The target, a bacterial DUF1854 domain-containing protein: MLDVEIEDTEASAGPEDDPTWKPTPIEVVHPKKVDPADILLLREPEWKLRMTIEGDRSYIRVKVARAAPLTEPDRYICFLDIKDDAICIVKELDELREENRKIVLEELEKRYLTSYVERINHLRNEYGVSYWDVDTDRGQREFVAKNVAENAQWLGEGRLFLVDVDGNRFEIPNVQALDRRSQSFIELVL

The starting design, a 66-residue minibinder: GLTTNEKKFKEFLFEELKKFFDGKEKESQKIIKSFIKNLSLSDLDKSIKANKEGKKIDYPSLFFLQ

Here is the predicted structure of the unmutated complex.
């Protein structure tokens, strides 16, 4: 049977629409047009982050995010507009000028504030919704998380990352270092 | 609209970018999708052409400053 893909919604049948083609994992270095050192960041007023790309364009308000906040926090720094539409990625944090890097780090620290779990006092799971009572480096917290068996991220070396229903970030640095009761809760839910 | 190959490449690109980013993390997936959505047709088609020619693509670099 022929391997014909059904995909002609708006596309023409030209050679570039070969239905048998599929991409392969290959790499090409695209030339940069703008050096990250040509970015100018400015808080004016203090609550509003502006970005100017020298000789190109200005953004009256931007947000900063990490594309890999858990595994590569100093790489792939993303700039987003006010609608959360992507503007660009800076490959590595230290490509920015020092004054801009400081601003970016402050924005990222606010965005990715994480509570580090030291003990699980209680945990129950009902119909894919889990109710957590934990002690953290930022105090005791109660939170609700959905589908933790599917959504929790194991980051290696016993490191477990969770996000609650409100977007709050929690991390267990090493599950094996928790007390035995805390580990028992983890084993029953995950 | 997008051609068949452009649609295929965007789907492939999403899977490749997940390897560089925290692809299971909900916010990271939204960021990846937003970058792919906003990729210019010129850069998309150039990347497809490079891929077809067997050239290697550093996929995150598609979204570096330009």
């Amino acid at each position: 049977m022929l391997d014909v893909e059904i995909e002609d919604t708006e596309a023409s049948a030209g050679p570039e629409d070969d239905p048998t083609w599929k991409p392969t994992p290959i790499e090409v270095v695209h030339p940069k047009k703008v050096d990250p050192a040509d970015i100018l960041l400015l808080r004016e007023p203090e609550w509003k982050l502006r970005m100017t790309i020298e000789g190109d364009r200005s953004y009256i308000r931007v947000k900063v995010a990490r594309a890999a906040p858990l595994t590569e926090p100093d790489r792939y720094i993303c700039f987003l507009d006010i609608k959360d539409d992507a503007i660009c990625i800076v490959k590595e944090l230290d490509e920015l000028r020092e004054e801009n890097r400081k601003i970016v780090l402050e924005e990222l620290e606010k965005r990715y504030l994480t509570s580090y779990v030291e003990r699980i006092n209680h945990l129950r799971n009902e119909y894919g919704v889990s109710y957590w009572d934990v002690d953290t480096d930022r105090g005791q917290r109660e939170f609700v998380a959905k589908n933790v068996a599917e959504n929790a991220q194991w980051l290696g070396e016993g490191r477990l990352f969770l996000v609650d229903v409100d977007g709050n970030r929690f991390e267990i640095p090493n599950v094996q270092a928790l007390d035995r009761r805390s580990q028992s809760f983890i084993e029953l839910v995950l | 609209g997008l051609t068949t190959n452009e649609k295929k490449f965007k789907e492939f690109l999403f899977e490749e970018l997940k390897k560089f980013f925290d692809g299971k993390e909900k916010e990271s997936q939204k960021i990846i999708k937003s970058f792919i959505k906003n990729l210019s047709l010129s850069d998309l088609d150039k990347s497809i052409k490079a891929n077809k020619e067997g050239k290697k693509i550093d996929y995150p670099s598609l979204f570096f400053l330009q």

The site spanned target strands bearing Tyr76, Cys78 and Ile89, a loop from Ala67 to Thr71, and charged neighbors including Lys33, Asp35, Arg111 and Arg169. All structures and outcomes here came from prediction, and none from experiment. Each trial mutated the best binder so far, called the template; mutated residues are always the binder's.

The first trial combined Lys24Arg, Ile57Met and Leu65Phe. Lys24 had grazed the target's Gln153, Ile57 had made backbone hydrogen bonds with its Ile26 and Glu27, and Leu65 had rested on its Val34, Ile39, Ile53 and Cys88. Predicted affinity fell. No reliable pose emerged, leaving the cause open.

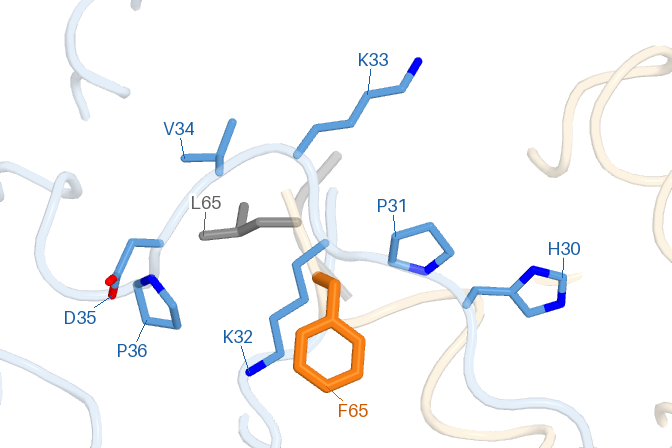
Leu65Phe overlaid on the template's pose near target Lys33, Val34 and Asp35, with the old side chain gray, the new one orange and target residues blue. Each close-up shows one of several predicted models, with close polar atoms joined by dashes; some don't hold up in repeat predictions, and the text doesn't count them.

Next came Asp22His and Phe64Leu. Asp22 had hydrogen-bonded to the target's Ala67–Thr71 loop, while Phe64 lay against its Ile89 and Lys91. The pair was predicted to destabilize the complex, and its placement was uncertain. Histidine may have been a poor substitute for a small carboxylate accepting backbone hydrogen bonds.

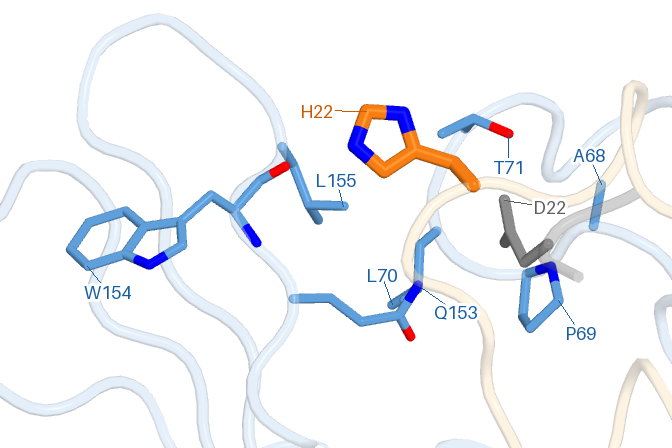
Asp22His on the template's pose, beside target Ala68 to Thr71.

Trial 3 paired Glu27Gln, at a salt bridge to the target's Arg111, with Leu65Asn, at the hydrophobic contact around its Val34. Predicted affinity held about level, and the template stayed. In a shifted pose, Gln27 hydrogen-bonded to Arg111 and Asn65 touched target Lys33. Both positions apparently tolerated an amide, unless opposing effects cancelled.

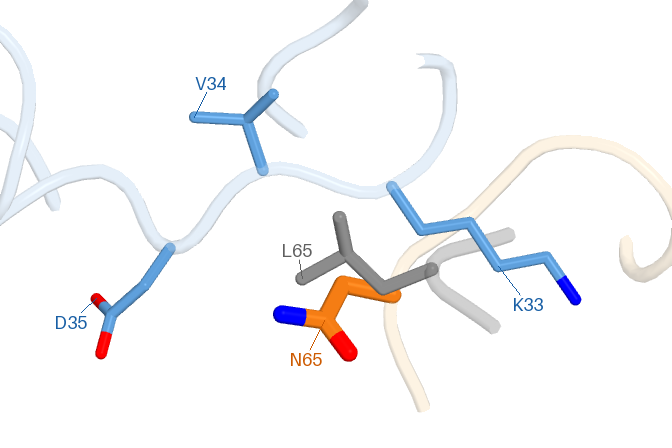
Leu65Asn near target Lys33, Val34 and Asp35, with the old binder overlaid on the new pose.

Trial 4 made Phe21Pro, Lys37Phe and Phe64Tyr. On the target, Phe21 had covered Ala67, Tyr76 and Ile89, Lys37 had paired with Asp85, and Phe64 had touched Ile89 and Lys91. Predicted affinity fell steeply, with no dependable pose. Losing either the ring at 21 or the salt bridge could have contributed.

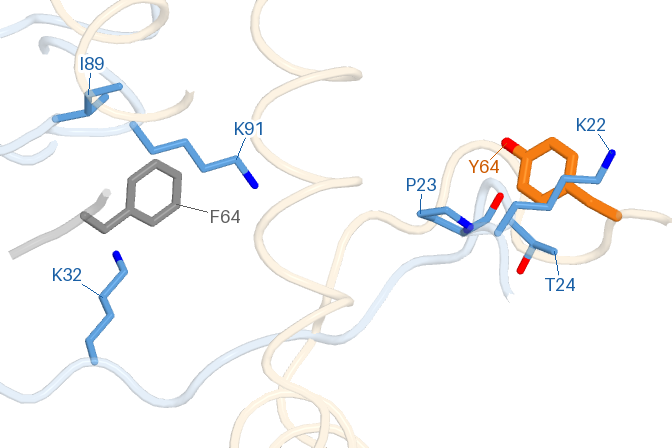
Phe64Tyr on the template's pose, near target Lys32, Ile89 and Lys91.

Leu65Lys, tested alone, replaced the leucine lying against the target's Val34, Ile39, Ile53 and Cys88. It was predicted to stabilize the complex and was carried forward. The pose shifted: Lys65 lay along target Lys33, Val34 and Asp35, binder Phe64 gained target Tyr76, and the first helix lost contacts with target Pro19 and Trp21. Lysine's long stem and charged tip plausibly suited this partly polar edge, although no salt bridge appeared.

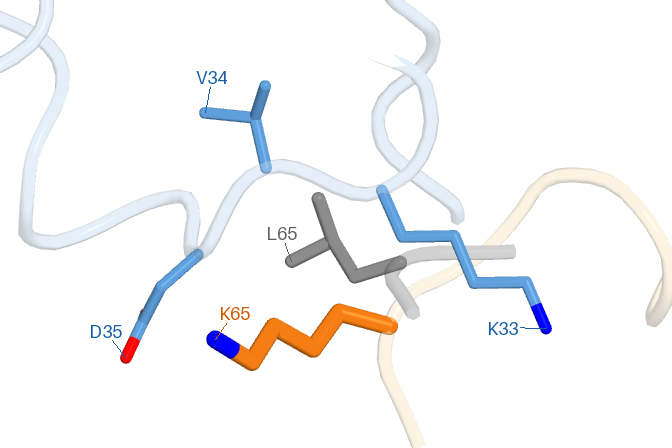
Leu65Lys beside target Lys33, Val34 and Asp35, with the old binder overlaid on the new pose.

Trial 6 introduced Phe20Asp, where the ring had brushed target Ala68 and Tyr76, and Lys65Met, on the target's Lys33–Asp35 stretch. A large fall in predicted affinity followed, and the binder could not be placed with confidence. A charge beside Tyr76, or the loss of one at 65, might have been responsible.

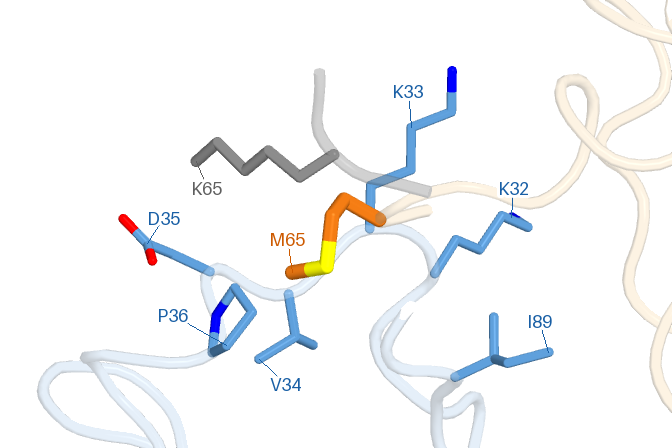
Lys65Met on the template's pose, near target Lys33, Val34 and Asp35.

Glu53Gln and Leu62Phe followed. Glu53 had no lasting target partner, and Leu62 only skimmed the target's Lys33. Together they were predicted to destabilize the complex severely. The pose was unresolved, and such sparse contacts did not explain the loss.

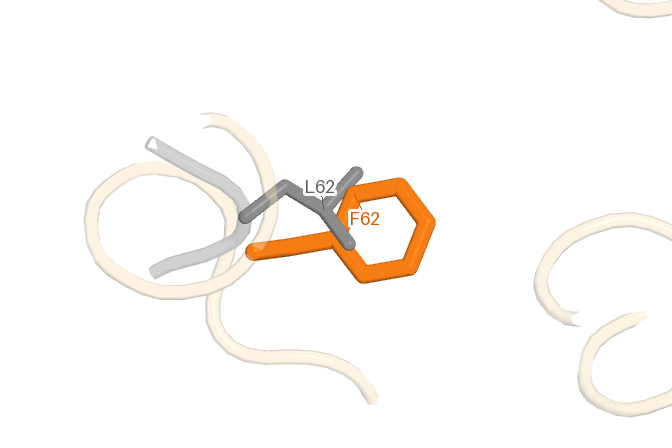
Leu62Phe on the template's pose, with no target residue close enough to draw.

Trial 8 combined Phe21Glu, Ser28Ala and Ser34Ala. Phe21 had sat on the target's Ala67 and Tyr76, and the serines had hydrogen-bonded to its backbone at Ala67 and Ala86, respectively. Predicted affinity dropped sharply, without a credible pose. Charging a hydrophobic contact and deleting two hydroxyls could each have been costly.

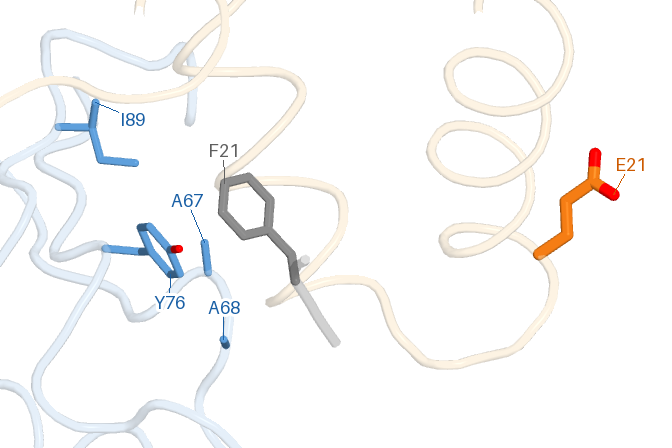
Phe21Glu on the template's pose, facing target Ala67, Tyr76 and Ile89.

Trial 9 made Glu25Asn and Lys49Glu. Glu25 had touched target Leu70 and formed a salt bridge with target Arg169; Lys49 had no steady partner. Predicted affinity scarcely moved, so the template was retained. Asn25 made only glancing contacts, but binder Glu27 now paired with Arg169, perhaps compensating.

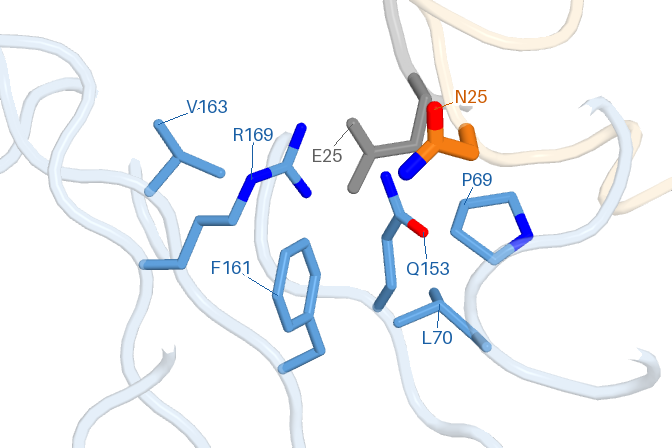
Glu25Asn near target Leu70, Gln153 and Arg169.

Then came Phe21Gln, Ser34Ala and Phe64Leu. The two rings had shared the target's Tyr76, and Ser34 had bonded to its Ala86 backbone. The set was predicted to destabilize the complex greatly. No trustworthy pose was found, but stripping both aromatics from Tyr76 was a plausible cause.

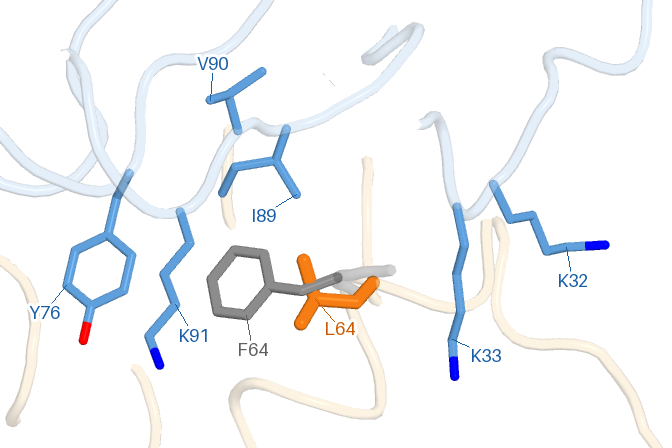
Phe64Leu on the template's pose, near target Tyr76, Ile89 and Lys91.

Trial 11 brought Ser40Asp, Ser42Trp and Lys46Tyr. Of the old residues, only Ser40 had reached the target, lightly, at Lys32. Predicted affinity fell. Asp40 still just grazed Lys32, and neither new aromatic found a partner. The pose shifted and binder Lys24 lost target Gln153, suggesting an indirect effect.

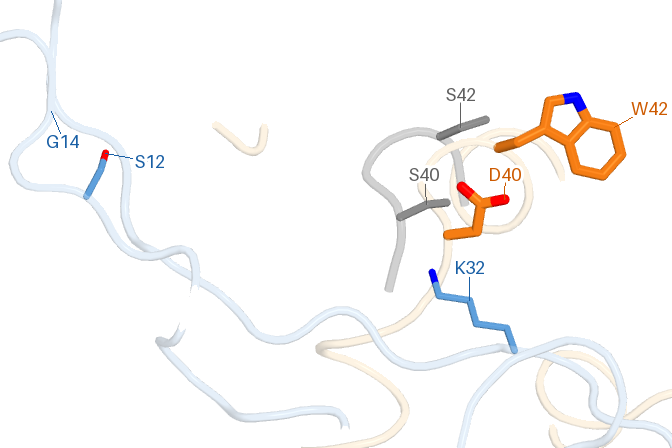
Ser40Asp and Ser42Trp, with target Ser12, Gly14 and Lys32.

Phe21Ile, Ile31Tyr and Phe64Gln made up trial 12. On the target, Phe21 had contacted Ala67 and Tyr76, Ile31 Ala67 and Cys78, and Phe64 Tyr76, Ile89 and Lys91. The fall in predicted affinity was large, and no firm pose resulted. Again both rings were gone, and tyrosine may also have crowded position 31.

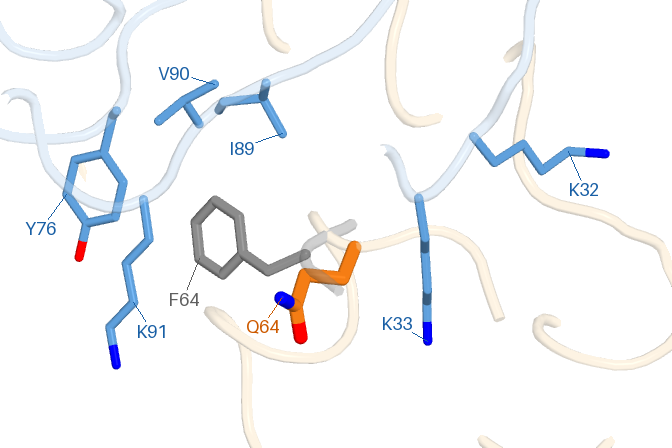
Phe64Gln on the template's pose, beside target Tyr76, Ile89 and Lys91.

Trial 13 paired Glu27Asp with Ser47Ala. Glu27 had engaged the target's Arg111 and Tyr112, whereas Ser47 had no steady contact. Predicted affinity rose, and both mutations entered the template. Asp27 kept the salt bridge and hydrogen bond and added packing on target Ala65. As the pose shifted, binder Phe20 gained target Tyr76 and binder Lys30 gained target Asp84. The shorter acid may have let this helix settle closer, though Ala47, still without a partner, could have helped indirectly.

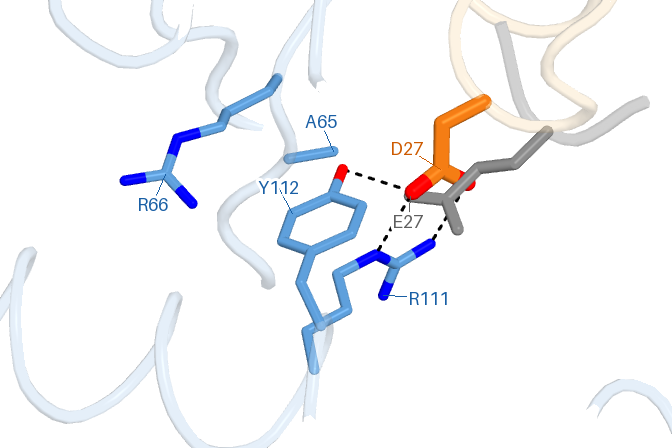
Glu27Asp among target Ala65, Arg111 and Tyr112.

Trial 14 made Glu6Asp, at a position without steady contacts, and Ser28Arg, at the hydrogen bond to the target's Ala67 backbone. These were predicted to destabilize the complex. Arg28 bonded to the backbone of target Arg66 but approached the like charge of target Arg169, and binder Phe20 and Glu25 lost packing as the pose moved. Bulk and repulsion probably outweighed the new contacts.

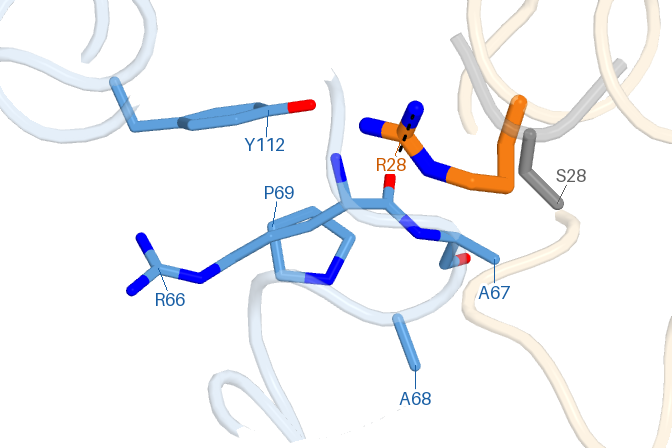
Ser28Arg beside target Arg66, Ala67 and Pro69.

Trial 15 combined Glu6Tyr, Glu25Trp and Lys65Leu. Glu6 had no regular partner, Glu25 had bonded to the target's Gln153 and Arg169, and Lys65 had touched its Lys33. Predicted affinity plunged, leaving no reliable pose. Reversing the earlier gain at 65 may have hurt, as may tryptophan's bulk where a small amide had been tolerated.

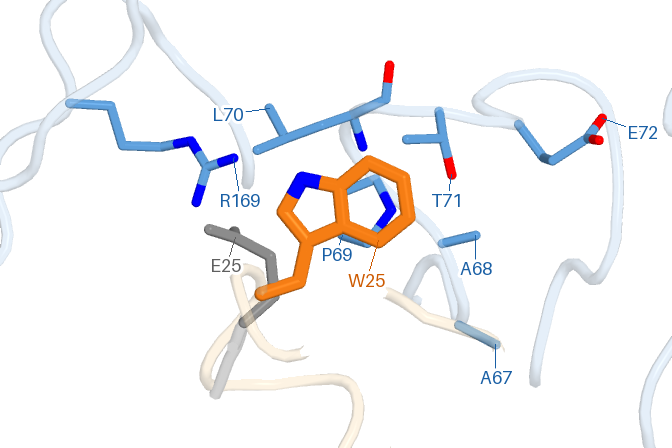
Glu25Trp on the template's pose, near target Pro69, Leu70 and Arg169.

Trial 16 made Glu16Lys, Lys52Arg and Phe64Tyr. Glu16 and Lys52 lacked steady contacts, while Phe64 had lain on the target's Tyr76 and Ile89 to Lys91. The trio was predicted to stabilize the complex and was kept. Tyr64 retained most of that packing, and Lys16 and Arg52 found no partners. In the shifted pose, binder Ser34 bonded to target Asp85 and binder Phe35 gained target Cys78. No single mutation could be credited, but tyrosine's fit here suggested that trial 4 had suffered from its other changes.

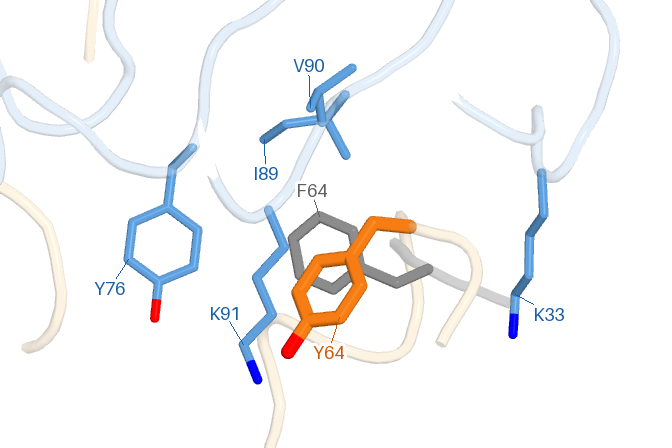
Phe64Tyr beside target Tyr76, Ile89 and Lys91.

This last template was the best design, with a confidently modelled interface and predicted affinity far above the start. It carried Glu16Lys, Glu27Asp, Ser47Ala, Lys52Arg, Phe64Tyr and Leu65Lys: GLTTNEKKFKEFLFEKLKKFFDGKEKDSQKIIKSFIKNLSLSDLDKAIKANREGKKIDYPSLFYKQ

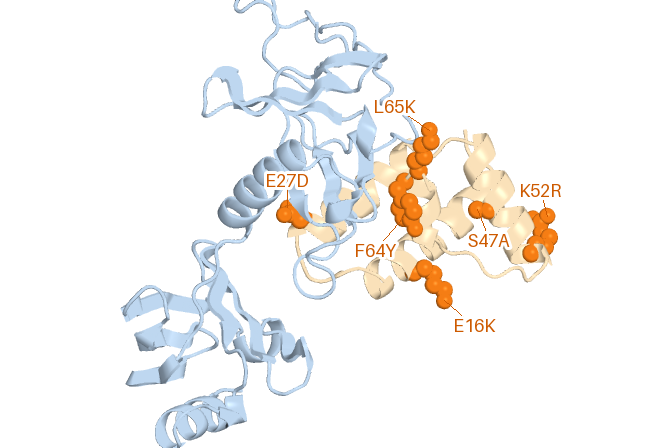
The final complex, with the target pale blue, the binder pale orange and mutated side chains as orange spheres.

The predictions favored a hydrophobic center: aromatics at binder positions 20, 21 and 64 around the target's Tyr76, with binder Ile31 and Phe35 over its Cys78. Around that, they favored polar residues matched to their partners. The binder's Asp22 and small Ser28 bonded to the target's Ala67–Thr71 loop, its Asp27 to target Arg111 and Tyr112, and its Ser34 to target Asp85 and Ala86. Position 25 accepted an acid or small amide near target Arg169. Lysine at 65, along target Lys33 to Asp35, was the only gain traced to a single mutation.

Designs fared worse in prediction when they lost a ring at 20, 21 or 64, replaced Asp22, put bulky residues at 25, 28 or 31, or swapped Lys65 for a hydrophobic residue. Those changes always came with others, so each is a caution rather than an isolated effect.